The target was an IPExxxVDY family protein from Flavobacteriaceae, possibly a single domain of it: MRTFKLDFDDFLDDDFELLAIHTTLESYHLAYFMNLTFDIQFKKSELIQDFDFYEFNDEKNKSLWNLVANKGVQEQADTLEEQSTLFFEAKSNRVYLLPEYKKVDYLVKIEHNTYNTQNLISKMNTIPQIITTFVIDVPTLKSKNNLIFY

The starting binder was a nanobody of 123 residues: QVQLVESGGGLVQAGGSLRLSCAASESTLELNKMGWFRQAPGPEREFVATIKWKIGVAYYRNSVKGRFTISRDNAKNTVYLQMNNMKPEDTAVYYCAALYVRFSAPKEMNLYWGQGTQVTVSS

In silico complex, binder last:
């Protein structure tokens, strides 16, 4: 099969906003406060292994919201030949969704965003225990493909 | 694995209309987007339209915007391209494309292509 030169940029470009959040909140608690603040319904999803992941499909506005922890845990199985251990414990590795932003606790991805971005940040900052919220410039991300969930 | 079956191509007079369809052989659970490309005589396929599967938002090449409409039918795993007010410059082989994404470690992204359907617009 001959290779064709394709205009992948137009096919692969996604229209989304990306917010970074510094907070001491656990993922379920942040999702709860966002549901109240934005009148949305984040539901926990197991589709993205290794990371806490929440989704709200805003059918009215044709918008998709995802809340995802930036830090996750990838499990590794123990070797089968180590039978002398008093405690069985799965070994795990720390993984990051965006390794270039290791200090960020959570990411909010909004596809086809209908909110004014400044209003988004202002409302996020009313949530208890939010330290800071800022927009990530997606075209500059080296790991931007990690934000394609499905 | 994923097979894309295109139909609806043919000959149409300038100003006429034609509707393409493309059915995917597998579930759309991991389907990120489907779309259409076209190739006139020459080496390059050019983007025509895409639809983000989950939310149904469409994106178009500027030269077809307002004339072409992409849509989807989730129940039939099928994408459609309605082409109105066709021009001779729309003459090409039209290819269906589907991007499947499985978020795992490592993440899998697979791009599938149909075999193409000829569209010819006569003056």
């Amino acid at each position: 099969m001959r290779t064709f030169k394709l205009d992948f940029d137009d096919f692969l470009d996604d229209d989304f906003e990306l917010l970074a959040i510094h907070t001491t909140l656990e993922s379920y608690h942040l999702a709860y406060f966002m549901n109240l603040t934005f009148d949305i319904q984040f539901k926990k999803s197991e589709l993205i292994q290794d990371f806490d992941f929440y989704e709200f499909n805003d059918e009215k506005n044709k918008s998709l919201w995802n809340l995802v922890a930036n830090k996750g845990v990838q499990e590794q199985a123990d070797t089968l030949e180590e039978q002398s251990t008093l405690f069985f414990e799965a070994k795990s590795n720390r993984v990051y969704l965006l390794p270039e932003y290791k200090k960020v606790d959570y990411l909010v991805k909004i596809e086809h965003n209908t909110y004014n971005t400044q209003n988004l940040i202002s409302k996020m900052n009313t949530i208890p225990q939010i330290i800071t919220t800022f927009v990530i410039d997606v075209p500059t991300l080296k790991s931007k493909n990690n934000l394609i969930f499905y | 694995q994923v097979q894309l079956v295109e139909s609806g191509g043919g000959l149409v007079q300038a100003g006429g209309s034609l509707r393409l369809s493309c059915a995917a052989s597998e579930s759309t659970l991991e389907l990120n987007k489907m779309g259409w490309f076209r190739q006139a005589p020459g080496p390059e396929r050019e983007f025509v339209a895409t639809i983000k599967w989950k939310i149904g938002v469409a994106y178009y090449r500027n030269s077809v915007k307002g004339r072409f409409t992409i849509s989807r039918d989730n129940a039939k795993n099928t994408v459609y391209l309605q082409m109105n007010n066709m021009k001779p410059e729309d003459t090409a082989v039209y290819y269906c494309a589907a991007l499947y994404v499985r978020f795992s470690a490592p993440k899998e992204m697979n791009l599938y292509w149909g075999q193409g359907t000829q569209v010819t617009v006569s003056s």

The site combined the target's Phe8 and Phe11, an adjoining acidic stretch from Asp13 to Asp15, strand residues including Leu64, Glu111 and His112, and the tail from Asn145 to Tyr150. The binder met it with all three complementarity-determining regions (CDRs) and part of its framework. Residues are numbered sequentially along each chain, not by an antibody scheme. Every structure and binding outcome described here was predicted by computation, and none was measured.

The first trial changed binder leucine 111 to phenylalanine, in CDR3, and was expected to make little difference. Either side chain lay against the target's Phe8 and Phe11, so an aromatic ring apparently offered nothing beyond what leucine supplied. The starting design remained the running best.

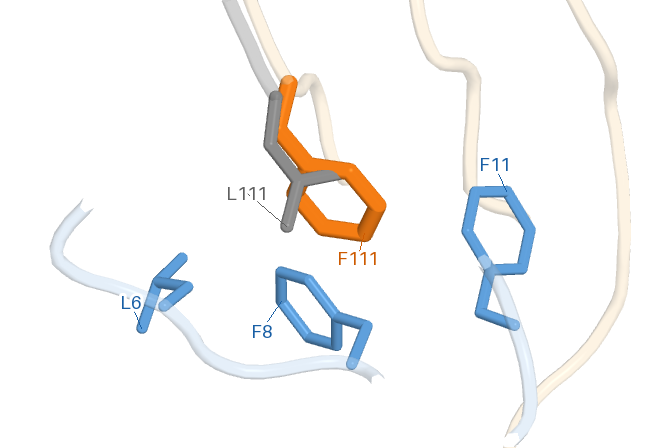
Leucine 111 to phenylalanine, with the old side chain gray, the new one orange, and target Leu6, Phe8 and Phe11 blue. In every panel, a dashed line is a polar contact in that particular model; the text goes by what most predictions agree on, which may be fewer bonds.

Mutating lysine 107 to glutamine, also in CDR3, left predicted binding about the same. Glutamine preserved the hydrogen bonds to the backbone of target Asn145 and Ile148, suggesting that a neutral donor served as well as a charged one. Lysine was retained.

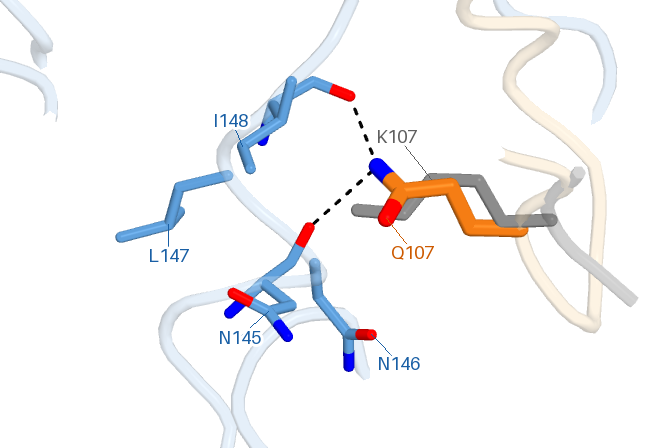
Lysine 107 to glutamine, beside target Asn145, Asn146, Leu147 and Ile148.

The third trial paired asparagine 32 to methionine in CDR1 with alanine 97 to tyrosine in CDR3, and was expected to hurt. Methionine lay along target Ile148, Phe149 and Tyr150 but gave up the hydrogen bond to the Tyr150 backbone. Tyrosine, like alanine, touched target Phe11. The binder shifted, and its Lys54 lost a salt bridge to target Glu55. Either the missing hydrogen bond or the added bulk could have been responsible.

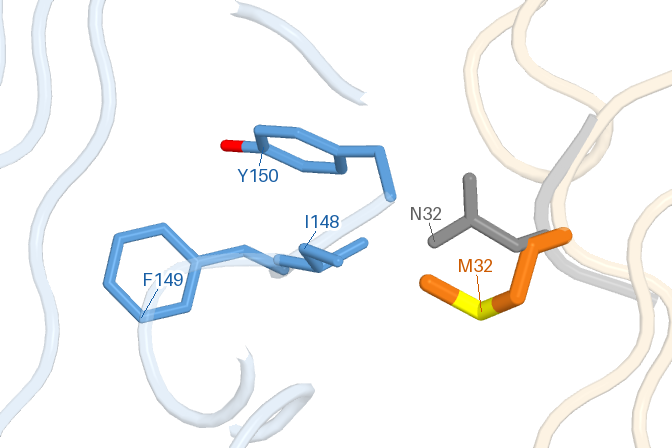
Asparagine 32 to methionine near target Ile148, Phe149 and Tyr150, with the old binder superposed on the new pose.

In CDR2, lysine 52 to glutamate together with valine 57 to tyrosine was expected neither to help nor to hurt. The charge reversal replaced a salt bridge to target Glu111 with a close approach of like charges, but added a hydrogen bond and packing to target His112, which may have compensated. Tyrosine kept valine's contact with His112 and lost that with target Lys62. Neither mutation was kept.

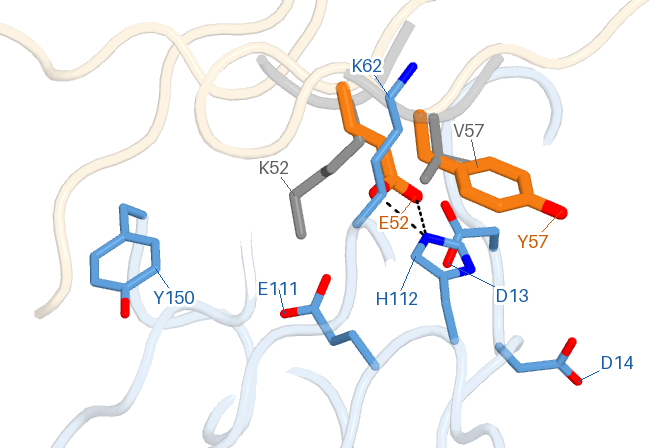
Lysine 52 to glutamate and valine 57 to tyrosine, among target Asp13, Asp14, Lys62, Glu111, His112 and Tyr150.

Glycine 35 to leucine, in CDR1, was expected to hurt. Glycine had only grazed target Phe11, whereas leucine pressed against it, and the binder's Lys33 and Leu99 both stopped packing on that residue. The new side chain probably took up space that Phe11 needed to settle among its other partners.

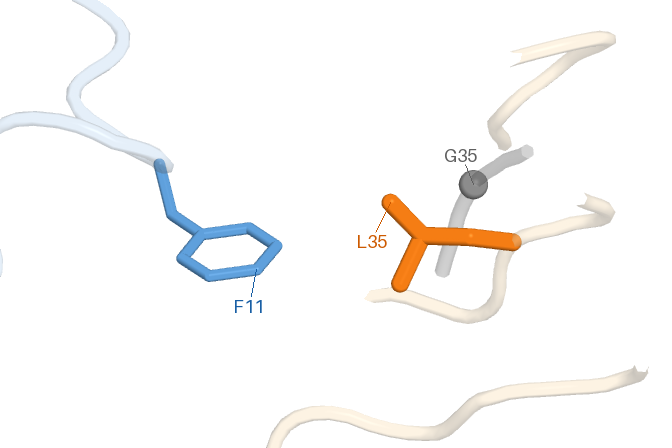
Glycine 35 to leucine, next to target Phe11.

The sixth trial, threonine 50 to serine in CDR2, was expected to help and gave a new running best. Both residues contacted target Phe11, but serine lacks threonine's methyl group and may have left the ring more room. Binder Lys52 also no longer sat near the like charge of target Lys109, another possible source of the gain.

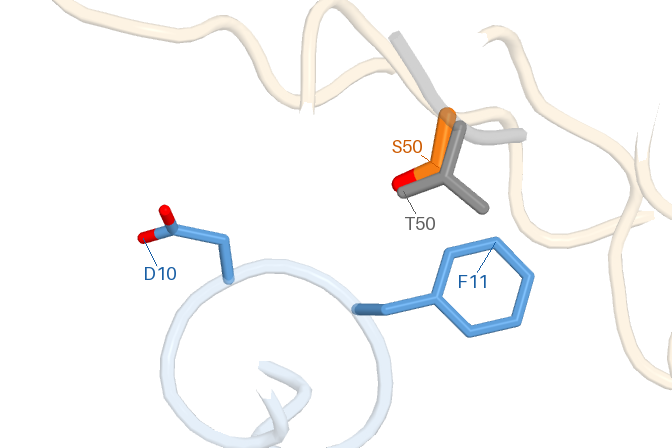
Threonine 50 to serine, with target Asp10 and Phe11.

With Ser50 in place, changing lysine 33 to arginine in CDR1 had no appreciable predicted effect. Arginine maintained the salt bridge to target Asp14 and the packing and backbone hydrogen bond with target Phe11. It also packed against target Leu12 and bonded to its backbone, while binder Leu99 lost touch with Leu12, perhaps cancelling the benefit. The running best was unchanged.

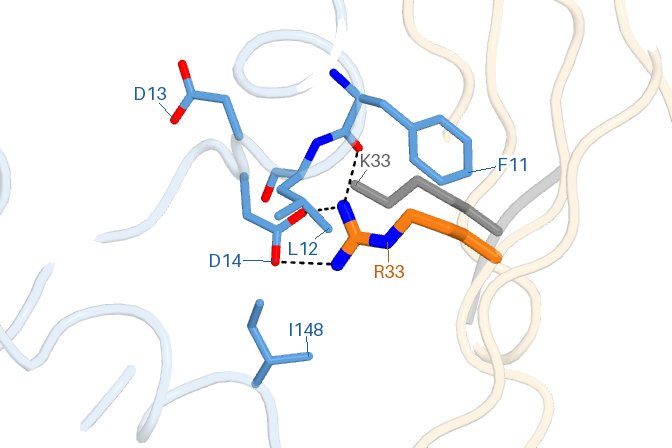
Lysine 33 to arginine, with target Phe11, Leu12, Asp13, Asp14 and Ile148.

Two CDR3 mutations, leucine 99 to serine and phenylalanine 103 to aspartate, were together expected to hurt severely. Leucine had rested on target Phe11 and Leu12, and phenylalanine on target Ile48 and Phe149. The variant could not be placed reliably on the target, so its contacts were unknown. Small polar side chains were presumably poor partners for these hydrophobic patches, although the two effects could not be separated.

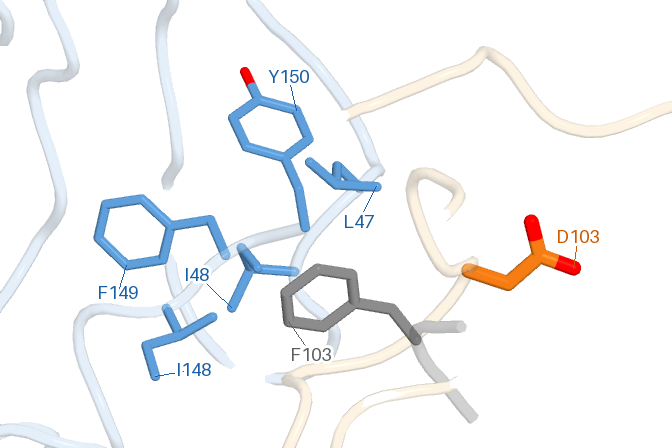
Phenylalanine 103 to aspartate, with target Leu47, Ile48, Ile148, Phe149 and Tyr150.

The ninth trial combined lysine 33 to arginine with lysine 107 to glutamine and was expected to be neutral. Arginine again reached target Leu12 as binder Leu99 withdrew from it, and glutamine again reproduced lysine's bonds to the backbone of the target's tail. The mutations behaved together much as they had separately, and the pair was set aside.

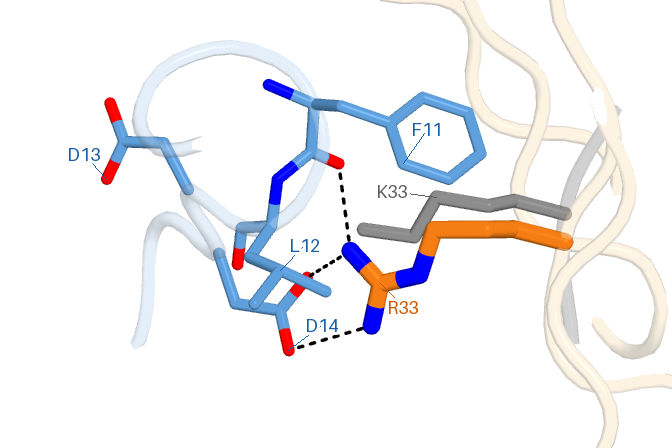
Lysine 33 to arginine, beside target Phe11, Leu12, Asp13 and Asp14.

Lysine 33 to arginine was next combined with lysine 52 to arginine, a pairing that was expected to help and became the running best. Binder Arg33 made the same contacts as lysine. Binder Arg52 kept the salt bridge to target Glu111, gave up one to Asp14, and hydrogen-bonded to the backbone of Tyr150, plausibly because its broad guanidinium group can serve partners in different directions. Nearby, binder Glu30 came against Tyr150, and binder Asn32 moved its hydrogen bond to the backbone of target Phe149. Since Arg33 alone had been neutral, the gain appeared to require Arg52, either by itself or with Arg33.

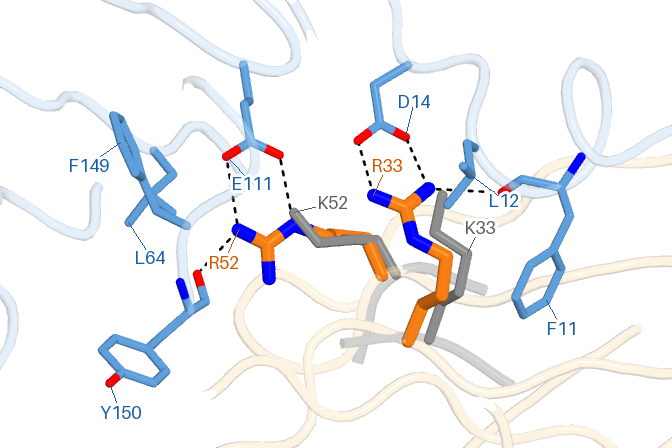
Lysine 33 to arginine and lysine 52 to arginine, among target residues including Phe11, Asp14, Glu111 and Tyr150.

Glycine 35 to glutamine with phenylalanine 103 to proline was expected to hurt greatly. Glutamine packed against target Phe11, while proline made no lasting contact, forfeiting the packing on target Ile48, Phe149 and Tyr150 and a hydrogen bond from the binder backbone to Tyr150. The binder moved, and its Arg33 lost its polar links to target Phe11 and Asp14. Crowding at position 35 and removal of the aromatic ring could both have contributed.

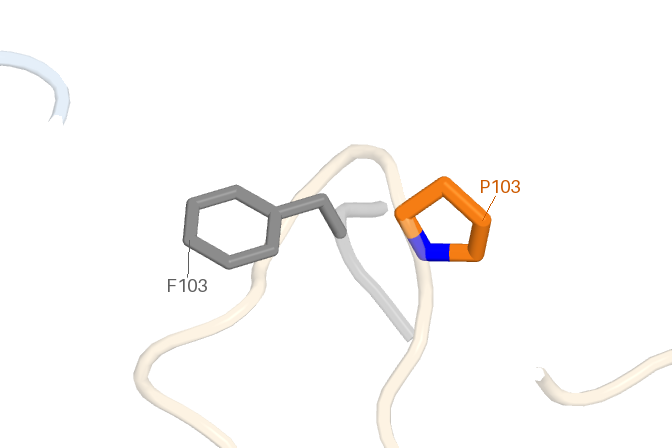
Phenylalanine 103 to proline, with the old binder superposed on the new pose and no target residue near enough to draw.

The twelfth trial introduced methionine 34 to leucine in CDR1 and methionine 109 to tyrosine in CDR3; it was expected to help, and both were carried forward. Position 34 only brushed target Phe11 before and after. Tyrosine retained the contact with target Ile148, added packing on Phe8 and hydrogen-bonded to the backbone of Asn145, thereby spanning both ends of the target chain. Binder Arg33 also switched its salt bridge from target Asp14 to Asp13. The tyrosine's ring and hydroxyl offered a plausible explanation, but neither mutation was tested alone.

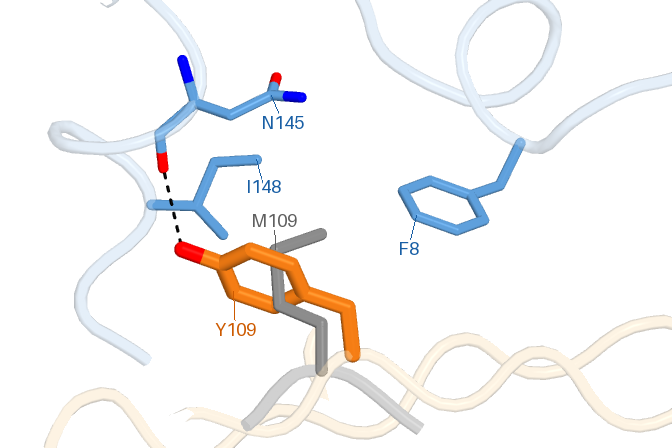
Methionine 109 to tyrosine, with target Phe8, Asn145 and Ile148.

Against this running best, glycine 35 to alanine plus tyrosine 109 to glutamine was expected to hurt badly. Alanine contacted target Phe11, and glutamine still reached Phe8 but no longer engaged Ile148 or Asn145. The pose changed, and binder Arg33 lost target Leu12 and Asp13. The cause may have been a looser hold on the tail, an extra methyl group beside Phe11, or both.

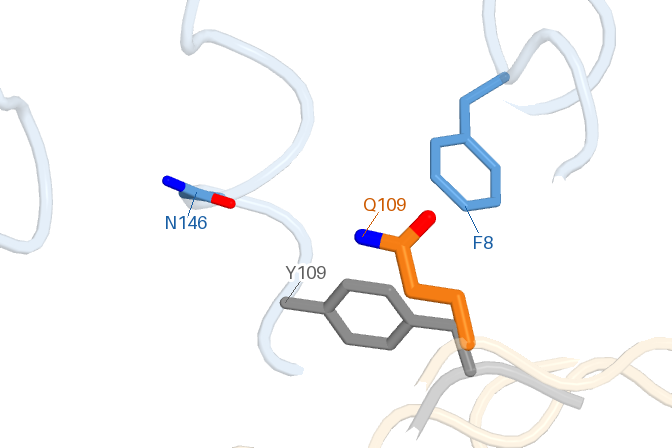
Tyrosine 109 to glutamine near target Phe8 and Asn146, with the old binder superposed on the new pose.

The single mutation of leucine 99 to tryptophan was expected to hurt considerably. Leucine had nestled against target Phe8 and Phe11, whereas tryptophan lay on Tyr150 in a repositioned complex, where binder Asn32 and Arg33 had lost their hydrogen bonds to the backbone of target Tyr150 and Phe11, respectively. The indole probably could not fit the space that leucine had occupied.

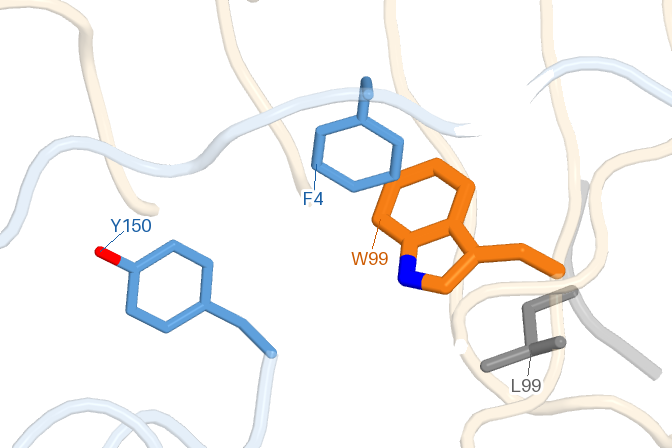
Leucine 99 to tryptophan near target Phe4 and Tyr150, with the old binder superposed on the new pose.

In the fifteenth trial, arginine 52 to alanine accompanied leucine 99 to phenylalanine, and the expected harm was large. No dependable arrangement of the complex emerged. Alanine could not have supplied arginine's side-chain bonds to target Glu111 and Tyr150, and phenylalanine may have fitted poorly against target Phe8 and Phe11, but this trial did not distinguish the two.

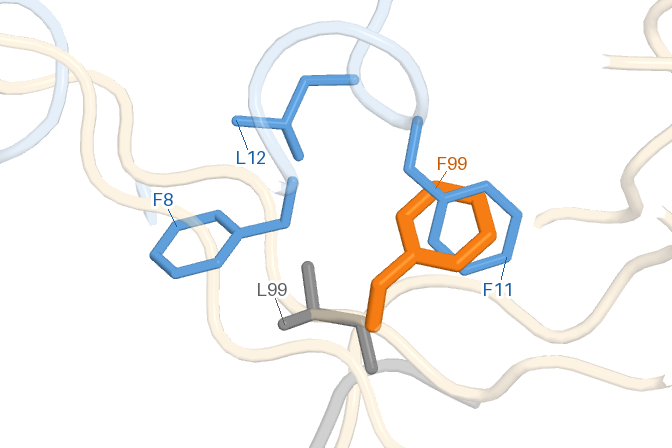
Leucine 99 to phenylalanine near target Phe8, Phe11 and Leu12, with the variant overlaid on the earlier design's pose.

On its own, leucine 99 to phenylalanine was also expected to hurt severely. Even with Arg52 present, the binder could not be positioned with confidence. This mutation was therefore sufficient for a large predicted loss, perhaps because a rigid, flat ring did not match the space beside target Phe8 and Phe11. The cost of removing Arg52 remained unknown.

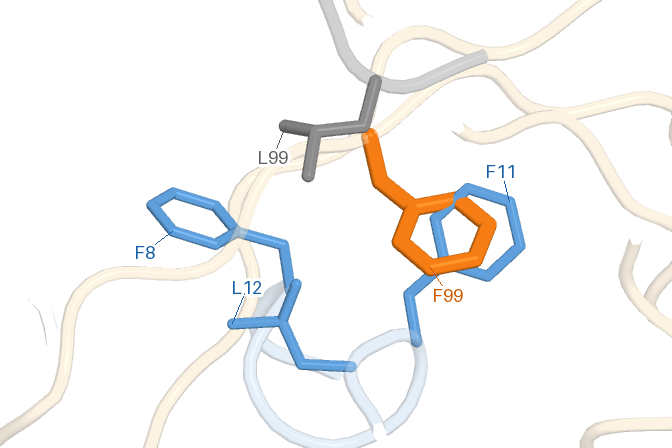
Leucine 99 to phenylalanine overlaid on the earlier design's pose, with target Phe8, Phe11 and Leu12.

Changing leucine 99 to isoleucine was expected to hurt greatly. Isoleucine kept the contacts with target Phe8 and Phe11 and added Leu12, so local packing did not explain the result. Further along CDR3, however, binder Phe103 lost target Ile48, Leu97 and Asn146. Branching closer to the backbone may have altered the loop, which suggested that shape mattered at position 99 even when size and hydrophobicity were preserved.

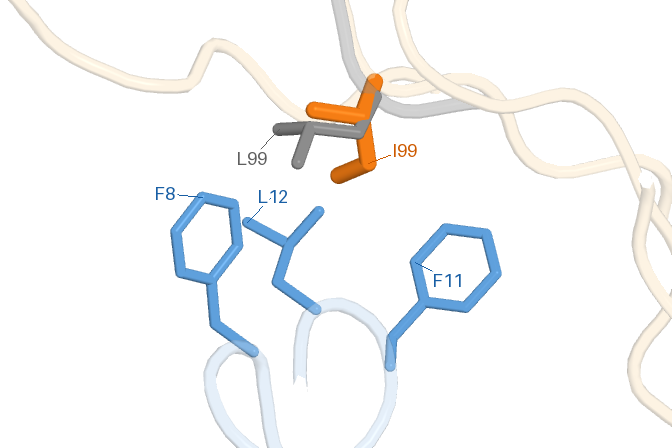
Leucine 99 to isoleucine, with target Phe8, Phe11 and Leu12.

The best design overall came from the twelfth trial. It carried lysine 33 to arginine, methionine 34 to leucine, threonine 50 to serine, lysine 52 to arginine and methionine 109 to tyrosine. Together these were expected to help greatly relative to the starting design, and the interface was modelled with confidence.

Its sequence was: QVQLVESGGGLVQAGGSLRLSCAASESTLELNRLGWFRQAPGPEREFVASIRWKIGVAYYRNSVKGRFTISRDNAKNTVYLQMNNMKPEDTAVYYCAALYVRFSAPKEYNLYWGQGTQVTVSS

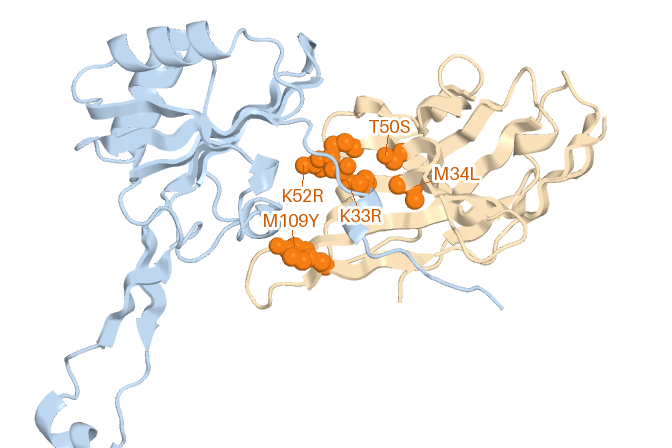
The whole final complex, with the target pale blue, the binder pale orange and side chains that differ from the start as orange spheres.

Overall, the predictions favored a binder that enclosed the target's Phe8 and Phe11 without crowding them while also holding its tail. Around those rings, the preferred binder residues were leucine specifically at 99, glycine at 35 and serine at 50, supported by Phe37, Phe47 and either leucine or phenylalanine at 111. Along the tail, the favored design placed aromatic side chains at 103, against target Ile48 and Phe149, and at 109, where a tyrosine introduced alongside Leu34 provided both packing and a hydrogen bond. Arginines at 33 and 52 were favored as a pair, each joining a target carboxylate to the target backbone, while either lysine or glutamine served at 107. The predictions argued against aromatic residues or isoleucine at 99 and against bulk at 35. Less certainly, because these mutations came only in pairs, they also argued against removing the rings at 103 and 109, and against methionine at 32 with tyrosine at 97.